# Substitutions in a minibinder against a CPCC domain protein

The target is a cysteine-rich CPCC domain-containing protein from Gammaproteobacteria.

Target sequence: MNEFARKRSKFDAVSKNIRLGIRSLFKTINRVTCPCCGYPTLAERGQYDICELCNWEDDGQDDEDSHTVFGGPNGGYSLDMARTNFVKYGSMYSPENDTRITGDSVERAALKVQLVEIFDNLLSENDANLSSIWKAVLKLEKALDRELTRSIKEYEKSLK

Starting binder sequence: MKELLKKLLEAAKDDKEMYRTVILYAIRAPSAGTTPKEFLEWLIKKAKNKEIKEAIEEMYAEQ

Co-folded model of the target and the binder:
């Protein structure tokens, strides 16, 4: 088992039955790892959700078909290509070929770095702090979403 | 493709989530060499509102 698969397995162990404090009841959520970046950004596999860290849209691909280009929202990128790009560039895209889609603002890039750091704390931490770390994850994910909303509004204006 | 996007945004104008999805997919599509037919296929998979989905399917059939 390679290091990437080992790290995903470690995340899987801490991403189930995540307890979030609420006023009157415990609320629990589950996360699974994105097959491209390996971080637990997804609620469920194969639902075409877009990973907020790497922009991979999860169509259910994983190691067994990672060499194949299936097309669709992931375009001409196989999962293998997307994984390599994430390591190099922080996104499934090559910046030489895809400067328009996901050019991160300075703000989004900084939030992604923080999110990676907070995710990694899940692996180095004691169990007592996991809920607090997950709350920090959710807060950063909300901030990323707000920055994405701004980018969507800018794109909408460019359609005039 | 720009004309297709305007049609899609008009069809989805009363569904905030779908409207956002159309724009998000448009942001991703141009650099991947996506055809209008492929773009519409992605949106059909995401559509939850029946009327909007049918409108998109009709646009797909016209491709």
């Amino acid at each position: 088992m390679n290091e990437f698969a080992r790290k995903r397995s470690k995340f899987d162990a801490v991403s189930k039955n995540i307890r979030l404090g609420i006023r009157s009841l415990f609320k629990t959520i589950n996360r699974v790892t994105c097959p491209c970046c390996g971080y637990p950004t997804l609620a469920e596999r194969g639902q075409y959700d877009i990973c907020e860290l790497c922009n991979w849209e999860d169509d259910g691909q994983d190691d067994e078909d990672s060499h194949t280009v299936f097309g669709g929202p992931n375009g001409g990128y196989s999962l293998d290509m997307a994984r390599t790009n994430f390591v190099k560039y922080g996104s499934m895209y090559s910046p030489e070929n895809d400067t328009r889609i996901t050019g991160d603002s300075v703000e989004r890039a900084a939030l992604k770095v923080q999110l990676v750091e907070i995710f990694d704390n899940l692996l180095s931490e004691n169990d007592a702090n996991l809920s607090s770390i997950w709350k920090a994850v959710l807060k950063l994910e909300k901030a990323l979403d707000r920055e994405l909303t701004r980018s969507i509004k800018e794109y909408e204006k460019s359609l005039k | 493709m720009k004309e297709l996007l305007k049609k899609l945004l008009e069809a989805a104008k009363d569904d905030k989530e779908m409207y956002r999805t159309v724009i998000l997919y448009a942001i991703r599509a141009p650099s991947a060499g996506t055809t209008p037919k492929e773009f519409l296929e992605w949106l059909i998979k995401k559509a939850k509102n029946k009327e909007i989905k049918e409108a998109i399917e009709e646009m797909y059939a016209e491709q």

All structures and binding effects here are computed rather than measured, and may be mistaken.

## Variant 1

The starting binder, our first reference, receives p.Arg20Tyr + p.Arg28Glu + p.Ala29Asp in helix 2. Its Arg20 and Arg28 form salt bridges with target Asp145 and Glu57, respectively, while Ala29 has no stable partner.

The combination is predicted to be harmful. The binder cannot be placed reliably, so its new contacts are unknown. Removing two positive charges that face carboxylates, while adding two negative ones, is a plausible cause.

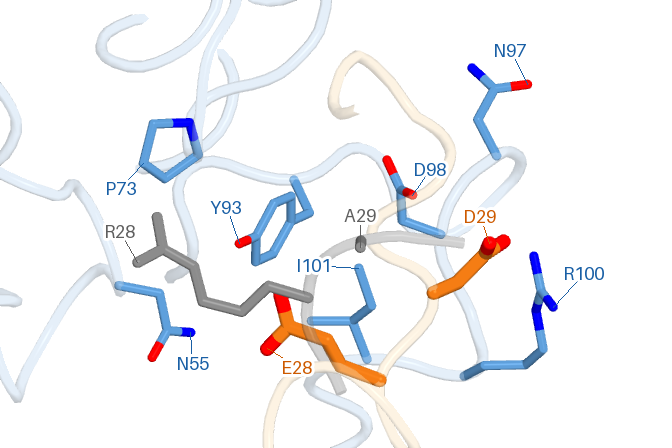
Binder p.Arg28Glu + p.Ala29Asp overlaid on the reference pose, with old side chains gray, new ones orange, and target residues including Asn55, Tyr93 and Asp98 blue. Dashes in these pictures mark polar contacts in a single prediction; a bond that most other predictions lack is treated as absent in the text.

## Variant 2

The substitutions are p.Lys2Asp + p.Arg20His + p.Ile23Val. Binder Lys2, in helix 1, touches target Leu159. Arg20 reaches target Asp145, Thr149 and Ile152, and Ile23 lies against target Ile152, Tyr155 and Glu156.

This variant is predicted to be harmless but no improvement, so the reference stays. His20 retains only target Ile152, Val23 retains Ile152 and Tyr155, and Asp2 has no lasting contact. Preserving the hydrophobic packing may be enough here, perhaps aided by a new contact between binder Tyr25 and target Pro73.

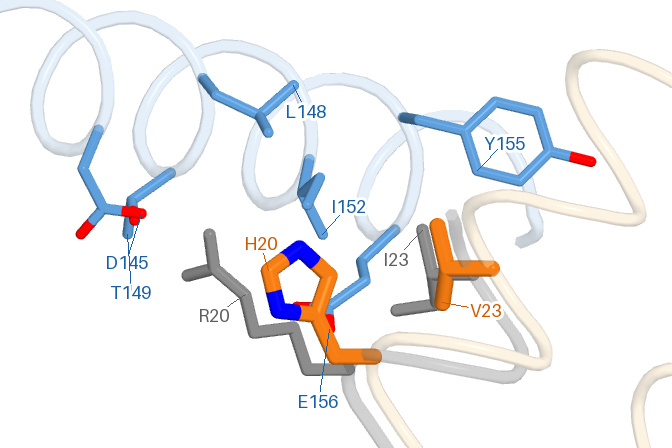
Binder p.Arg20His + p.Ile23Val beside target Asp145, Ile152 and Tyr155.

## Variant 3

In p.Ile23Arg + p.Trp42Ser, the binder gives up an isoleucine resting on the target helix around Ile152 and a helix 3 tryptophan covering target loop residues Gly72 and Pro73.

The pair is computed to be unfavorable. No dependable complex emerges. Both substitutions turn a hydrophobic contact polar, and either could be responsible.

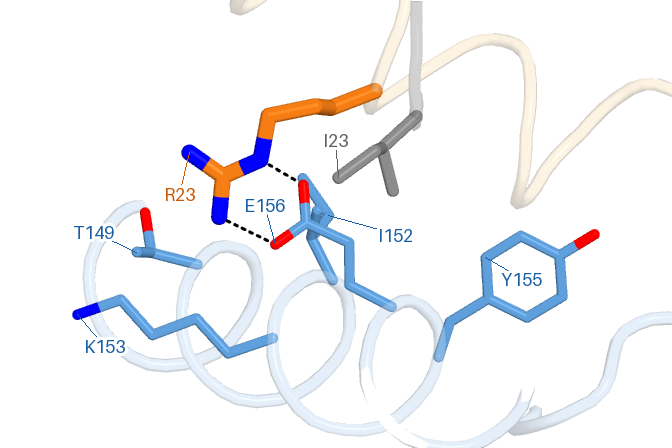
Binder p.Ile23Arg with target Ile152, Lys153, Tyr155 and Glu156.

## Variant 4

Next comes p.Arg28Lys + p.Trp42Thr. Binder Arg28 pairs with target Glu57, touches Ile50, and hydrogen-bonds to Tyr93 and the backbones of Asn55 and Pro73. Binder Trp42 sits on target Gly72 and Pro73.

The change is predicted to be very helpful, and this variant becomes the reference. Lys28 keeps target Ile50, Asn55 and Tyr93, adds a hydrogen bond to Asn74, and touches Glu57 without a salt bridge. Thr42 meets target Tyr48 and Pro73, and binder Leu5 gains target Tyr155. The smaller threonine may let helix 3 settle better, although neither substitution is tested alone.

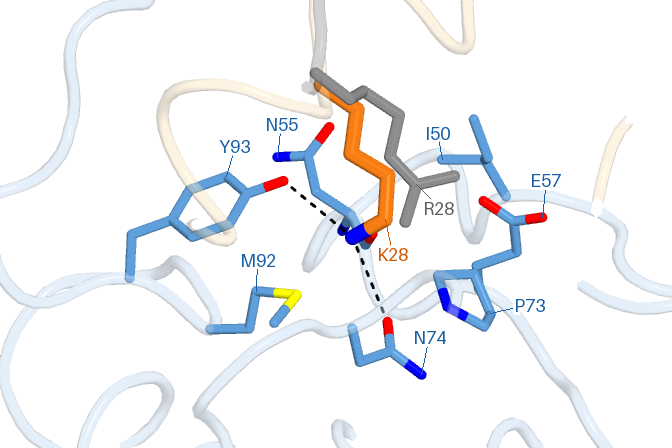
Binder p.Arg28Lys among target Ile50, Asn55, Glu57, Asn74 and Tyr93.

## Variant 5

With p.Lys28Asp + p.Ala32His, two helix 2 residues change. Binder Lys28 hydrogen-bonds to target Asn55, Asn74 and Tyr93. Binder Ala32 nestles against target Asn74 and shares a backbone hydrogen bond with Gly76.

The result is computed to be strongly unfavorable, and the binding geometry becomes uncertain. Aspartate cannot replace lysine as a hydrogen-bond donor and probably repels target Glu57, while histidine may crowd the loop.

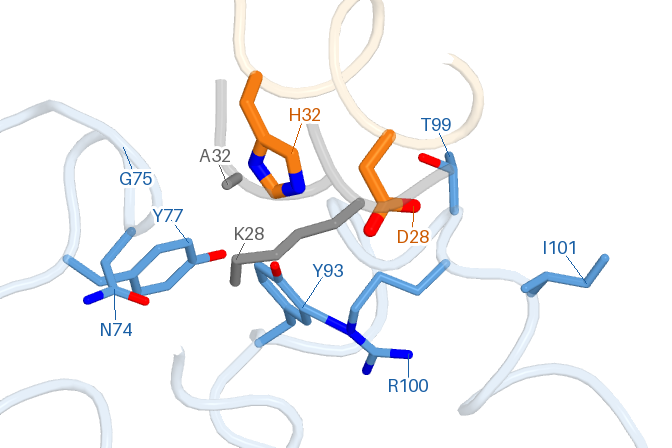
Binder p.Lys28Asp + p.Ala32His near target Asn74, Tyr77 and Tyr93.

## Variant 6

The single substitution p.Tyr25Glu removes a helix 2 ring that contacts target Ile50 and Glu57 and hydrogen-bonds to Glu57 and the Tyr48 backbone.

It is predicted to be helpful and joins Lys28 and Thr42 in the reference. Glu25 itself merely sits near the like charge of target Glu57, which does not explain the gain. However, binder Lys28 and Lys46 both now form salt bridges with Glu57, with Lys46 leaving target Asp49. Removing the ring may free Glu57 for these partners, so the benefit is probably indirect.

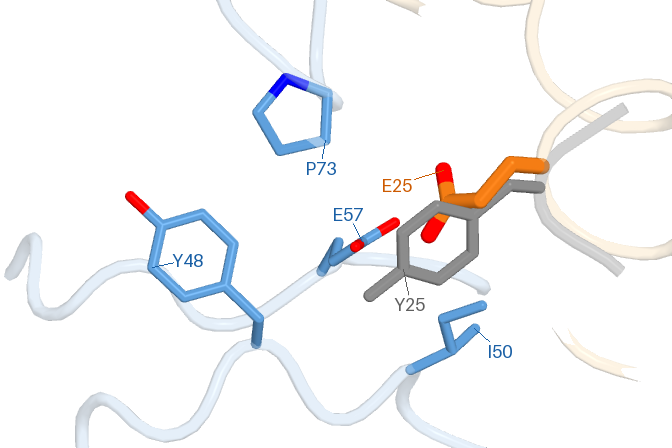
Binder p.Tyr25Glu with target Tyr48, Ile50, Glu57 and Pro73.

## Variant 7

Consider p.Ala26Phe + p.Thr34Asp + p.Lys45Arg. Binder Ala26 in helix 2 touches target Tyr155, loop residue Thr34 touches target Pro73, and Lys45 in helix 3 hydrogen-bonds to target Tyr48.

Together they are predicted to be very harmful. Phe26 reaches target Ile101, Ile152 and Tyr155, but the binder shifts, Asp34 and Arg45 disengage, and binder Tyr19 loses target Glu156. The large ring may act as a wedge, gaining local packing at the expense of the overall fit.

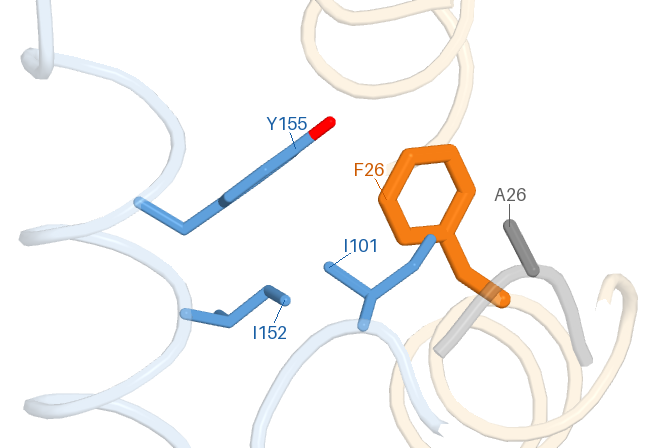
Binder p.Ala26Phe beside target Ile101, Ile152 and Tyr155.

## Variant 8

Here p.Lys28Trp replaces a lysine that lies against target Ile50, pairs with Glu57, and hydrogen-bonds to Tyr93 and the Asn55 backbone.

The substitution is computed to be unfavorable. Trp28 rests against target Ile50, Asn55 and Tyr93, but makes neither the salt bridge nor the hydrogen bonds. The site apparently has room for bulk, yet packing alone seems a poor exchange for those polar interactions.

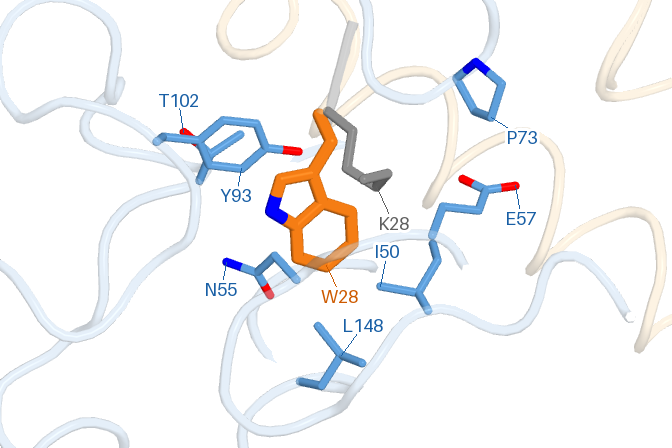
Binder p.Lys28Trp among target Ile50, Asn55, Glu57 and Tyr93.

## Variant 9

In helix 3, p.Thr42Asp alters a threonine whose partner in the reference is target Pro73.

This is predicted to be very harmful. Asp42 touches target Gly72 and Pro73, while binder Glu38 loses target Gly71 and binder Lys28 loses its packing against target Glu57. The likely cost is drawing a carboxylate partly out of water against glycine and proline, which offer no compensating charge.

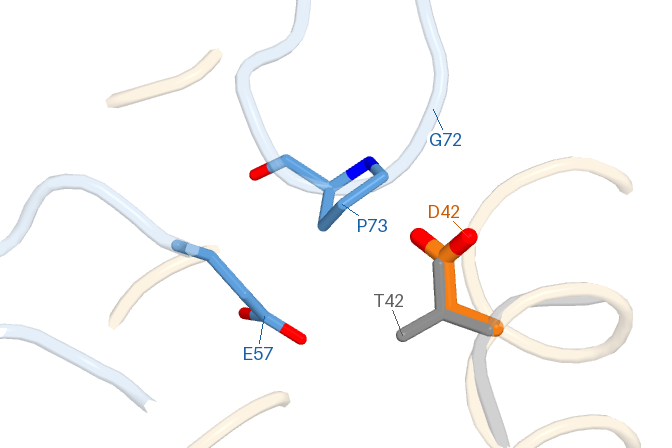
Binder p.Thr42Asp near target Glu57, Gly72 and Pro73.

## Variant 10

The set p.Arg20Trp + p.Lys28Glu + p.Glu38Asp changes the binder's salt-bridge partners for target Asp145 and Glu57. It also shortens Glu38 in helix 3, which lies along target Gly71 and Gly72.

The variant is computed to be unfavorable. Trp20 touches target Thr149 and Ile152, Glu28 engages target Tyr93 and Arg100, and Asp38 keeps a hydrogen bond to the target Gly72 backbone. The missing salt bridges probably outweigh the new contacts.

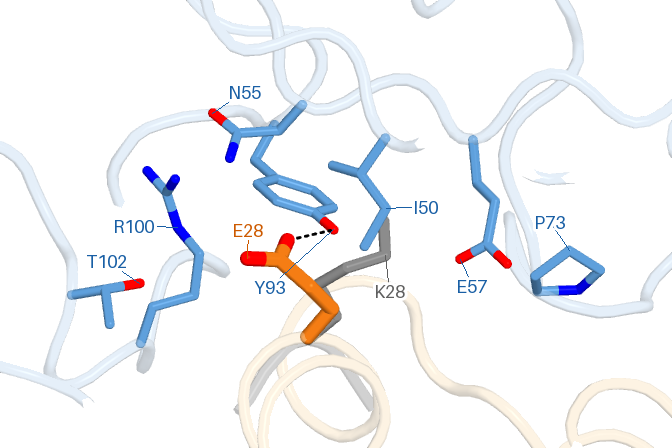
Binder p.Lys28Glu with target Glu57, Tyr93 and Arg100.

## Variant 11

Three amides enter with p.Ser31Gln + p.Ala32Asn + p.Thr42Asn. Binder Ser31, in helix 2, touches target Tyr93 and hydrogen-bonds to Asp98 and the Thr99 backbone. Ala32 meets target Asn74 and Gly76, and Thr42 meets target Pro73.

The trio is computed to be strongly unfavorable. Gln31 hydrogen-bonds to target Asn97, Thr99 and Thr102, Asn32 adds bonds to target Pro73 and Tyr93, and Asn42 stays on Pro73. Binder Lys28 loses its salt bridge. These contacts give no clear explanation, though Asn42 may, like aspartate, be too polar for the proline surface.

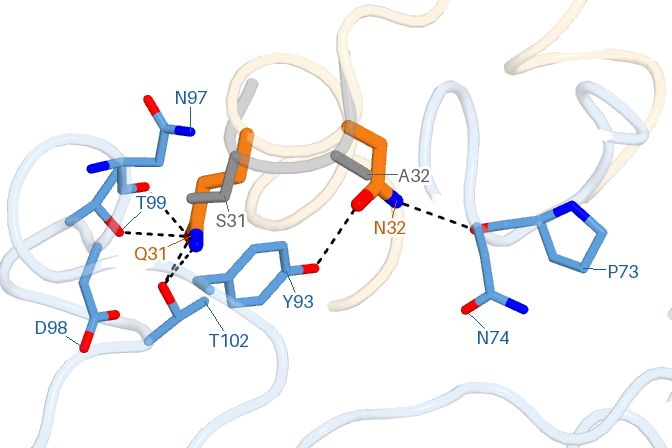
Binder p.Ser31Gln + p.Ala32Asn beside target Asn74, Tyr93, Asp98 and Thr99.

## Variant 12

Three positive charges are replaced in p.Lys2Tyr + p.Arg20Glu + p.Lys46Leu. Binder Lys2 touches target Leu159, Arg20 pairs with target Asp145, and Lys46 in helix 3 links target Glu57 and the Tyr48 backbone.

The exchange is predicted to be very harmful. Tyr2 and Glu20 find no stable partners, and Leu46 merely leans on target Tyr48. Since positions 2 and 20 tolerate change in variant 2, the likelier causes are repulsion between Glu20 and target Asp145, or the loss of the polar bonds from Lys46.

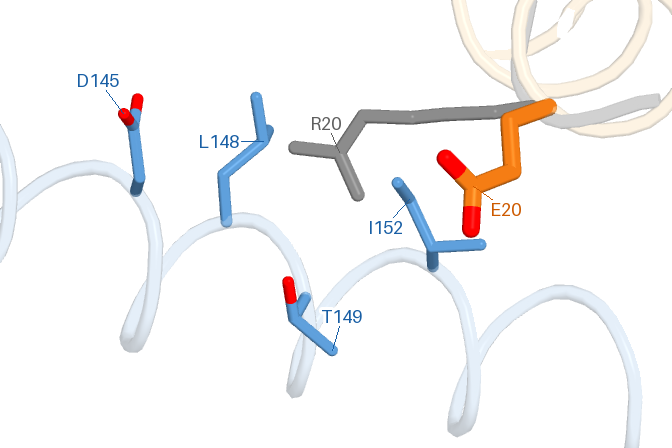
Binder p.Arg20Glu with target Asp145, Leu148, Thr149 and Ile152.

## Variant 13

In p.Lys28Glu + p.Glu38Leu, the binder changes the lysine paired with target Glu57 and the glutamate hydrogen-bonded to the target Gly72 backbone.

This pairing is computed to be strongly unfavorable. Glu28 bonds to target Asn55 and Tyr93 but forms no salt bridge, and Leu38 touches only target Gly71. Leucine's side chain cannot hydrogen-bond, which may add to the cost of the charge reversal.

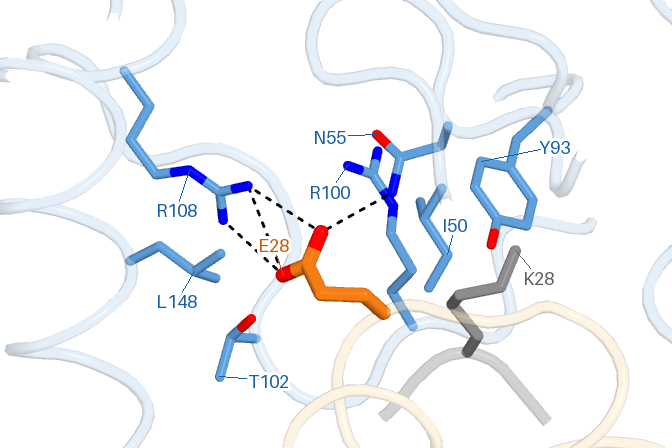
Binder p.Lys28Glu among target Ile50, Asn55, Tyr93 and Arg100.

## Variant 14

On its own, p.Ile23Gln replaces the branched hydrocarbon lying against target Ile152, Tyr155 and Glu156.

It is predicted to be harmful. Gln23 keeps target Ile152 and hydrogen-bonds to Glu156, but leaves Tyr155. Binder Tyr19 also loses target Glu156, and binder Arg20 loses target Ile152. Given that valine is tolerated, this position seems to need a nonpolar side chain, with the new hydrogen bond simply displacing a neighbor's.

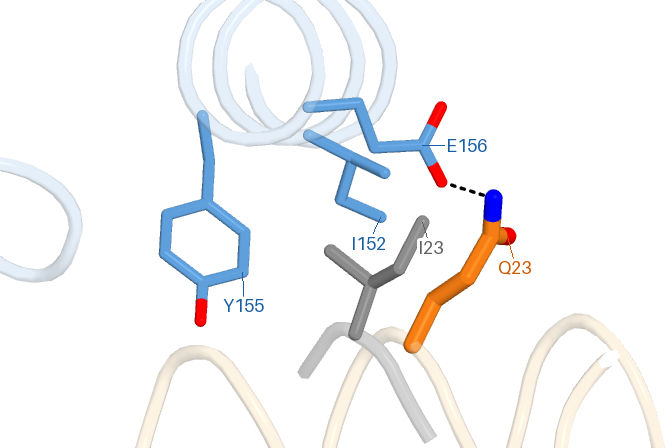
Binder p.Ile23Gln beside target Ile152, Tyr155 and Glu156.

## Variant 15

The substitutions are p.Lys2Tyr + p.Leu5Phe + p.Ala32Leu. In helix 1, binder Lys2 and Leu5 touch target Leu159, and Leu5 also reaches target Tyr155. Binder Ala32 adjoins target Asn74 and Gly76.

This set is predicted to be very harmful. No trustworthy arrangement of the two chains is found. Crowding at the target helix or loop is possible, but there are no contacts to confirm it.

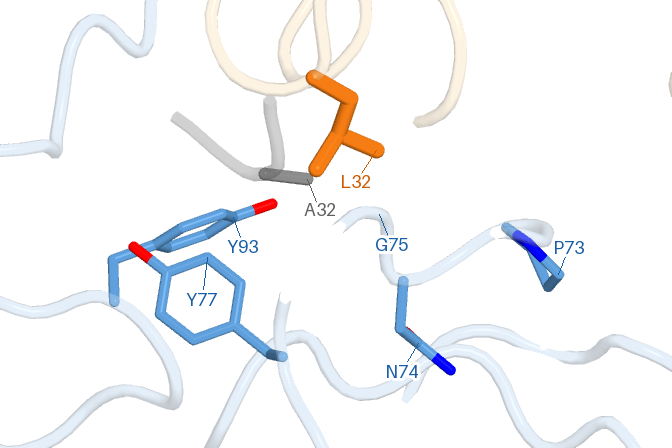
Binder p.Ala32Leu near target Pro73, Asn74, Gly75 and Tyr93.

## Variant 16

Both parts of p.Ile27Met + p.Ala32Asn fall in helix 2. Binder Ile27 contacts target Arg100 and Tyr155, while Ala32 contacts target Asn74 and Gly76.

The pair is predicted to be harmless, with no gain to carry forward. Met27 spreads across target Ile101, Thr102, Ser151, Ile152 and Tyr155, and Asn32 adds hydrogen bonds to target Pro73 and Tyr93. These gains may be offset as binder Lys28 loses target Glu57 and binder Thr34 loses target Pro73.

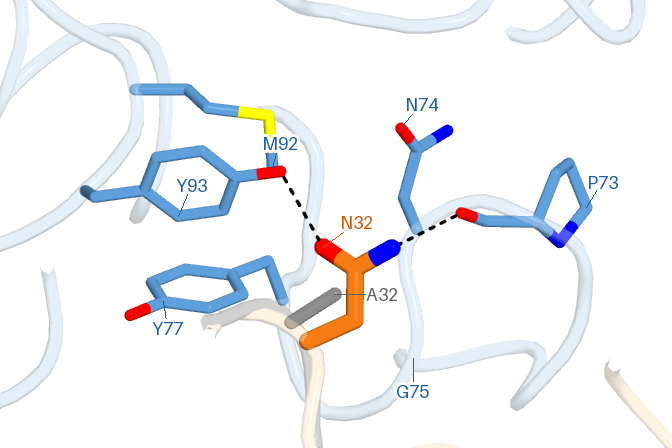
Binder p.Ala32Asn with target Pro73, Asn74 and Tyr93.

## Variant 17

Now take p.Glu25Arg + p.Ala32Asn. Binder Glu25 lies near the negative charge of target Glu57, and Ala32 again starts against target Asn74 and Gly76.

The outcome is computed to be strongly unfavorable. Arg25 does form a salt bridge with target Glu57 and a hydrogen bond to the Tyr48 backbone, and Asn32 behaves as in variant 16. Yet binder Leu5, Thr34 and Glu38 lose packing, and binder Glu17 approaches the like-charged target Asp49. Suspicion falls on Arg25, whose bulk may, like tyrosine's, disturb the surrounding fit.

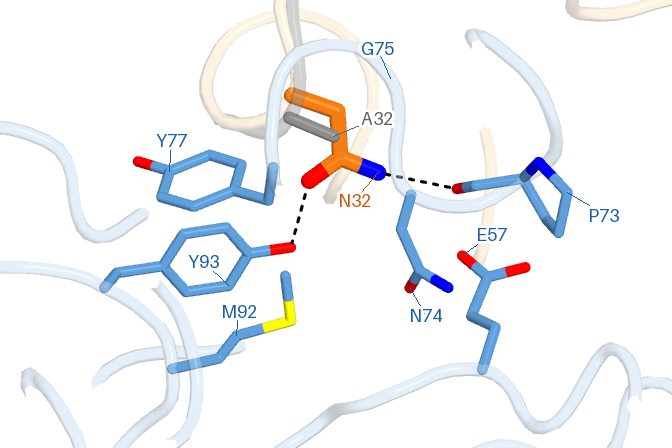
Binder p.Ala32Asn with target Glu57, Pro73, Asn74 and Tyr93.

## Variant 18

In p.Lys28Arg + p.Ser31Gln + p.Glu38Asp, every charge is conserved. Binder Lys28 engages target Ile50, Asn55, Glu57 and Tyr93. Ser31 meets target Tyr93, Asp98 and Thr99, and Glu38 meets target Gly71 and Gly72.

The variant is computed to be favorable and becomes the reference. Arg28 keeps the lysine's partners and adds hydrogen bonds to target Asn74 and the Pro73 backbone. Gln31 bonds to both the side chain and backbone of target Thr99, while binder Asp38 and Thr34 bond to the target Gly72 backbone. Arginine's broad guanidinium group may tie these target segments together, though the three contributions cannot be separated.

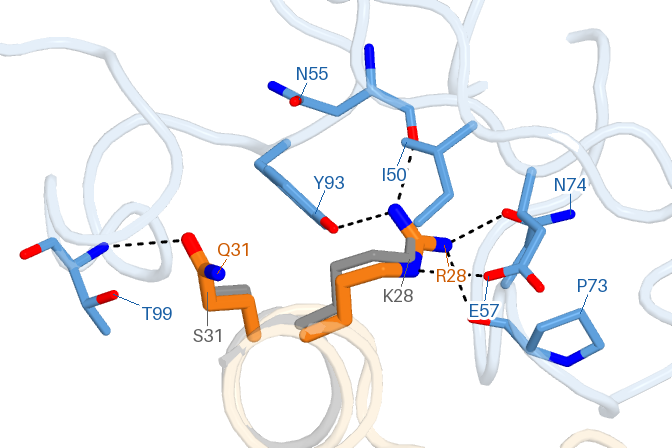
Binder p.Lys28Arg + p.Ser31Gln among target Glu57, Pro73, Asn74, Tyr93 and Thr99.

## Variant 19

With p.Glu25Tyr + p.Arg28Leu + p.Gln31Tyr, helix 2 becomes more hydrophobic. Binder Glu25 sits near target Glu57, Arg28 pairs with that same residue amid a web of hydrogen bonds, and Gln31 bonds to target Thr99.

The combination is predicted to be very harmful. Tyr25 again contacts target Tyr48, Ile50 and Glu57. Leu28 touches target Ile50, Asn55 and Tyr93, and Tyr31 touches target Tyr93, Ile101 and Gly103, neither making hydrogen bonds. Target Glu57 loses its salt bridges to binder positions 28 and 46, a loss that the added packing probably cannot repay.

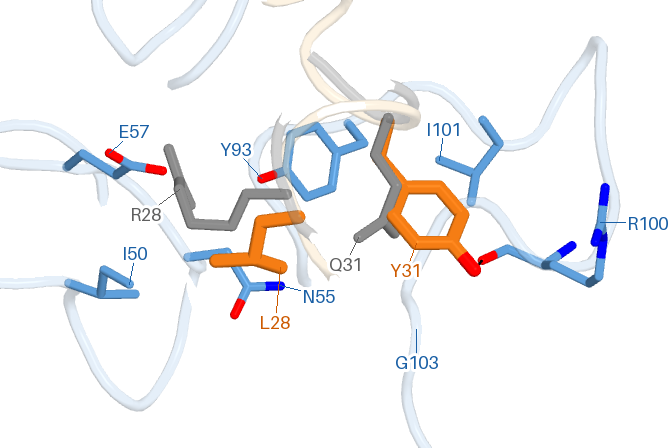
Binder p.Arg28Leu + p.Gln31Tyr beside target Ile50, Glu57, Tyr93 and Ile101.

## What the target wants from a binder

The best design overall is variant 18, which differs from the start by p.Tyr25Glu + p.Ser31Gln + p.Glu38Asp + p.Trp42Thr. It is computed to be far more favorable than the start, and its interface is modelled with confidence.

Final binder sequence: MKELLKKLLEAAKDDKEMYRTVILEAIRAPQAGTTPKDFLETLIKKAKNKEIKEAIEEMYAEQ

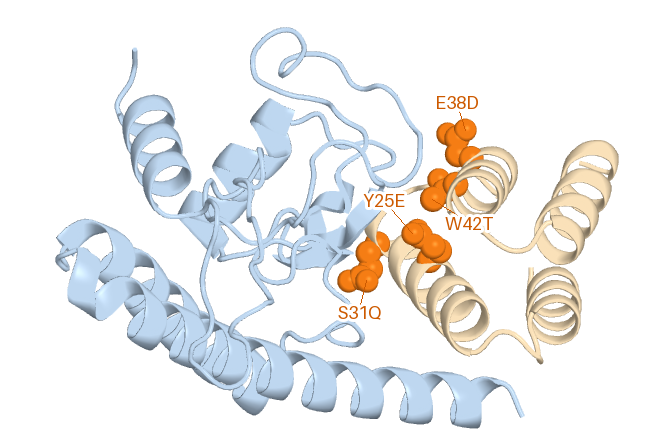
The whole final complex, with the target pale blue, the binder pale orange and side chains that differ from the start as orange spheres.

Against the target helix bearing Leu148, Ile152, Tyr155 and Leu159, the predictions favor a hydrophobic binder face made of Leu5, Ile23, Leu24, Ala26 and Ile27. Valine at 23 and methionine at 27 appear tolerable. At the edge, binder Tyr19 hydrogen-bonds to target Glu156 and Arg20 pairs with target Asp145, although a variant with His20 holds level.

Around target Glu57, they favor positively charged hydrogen-bond donors: arginine or lysine at binder position 28, supported by Lys46. Glutamate does better than tyrosine at 25, apparently by leaving Glu57 available to them. Binder Lys45 and Lys46 also hold target Tyr48.

Along the target loops, the favored binder has compact Ala32 and Thr42 against target Asn74 and Pro73. Its Thr34 and Asp38 hydrogen-bond to the target backbone at Gly72, and its Gln31 bonds to target Thr99.

The predictions argue most directly against aspartate at binder position 42, glutamine at 23 and tryptophan at 28, each tested alone. Combined variants also caution against acids at 20 or 28, arginine at 25, and bulky side chains at 26 or 32. Throughout, they favor substitutions that preserve the interactions of neighboring residues over those that only add contacts of their own.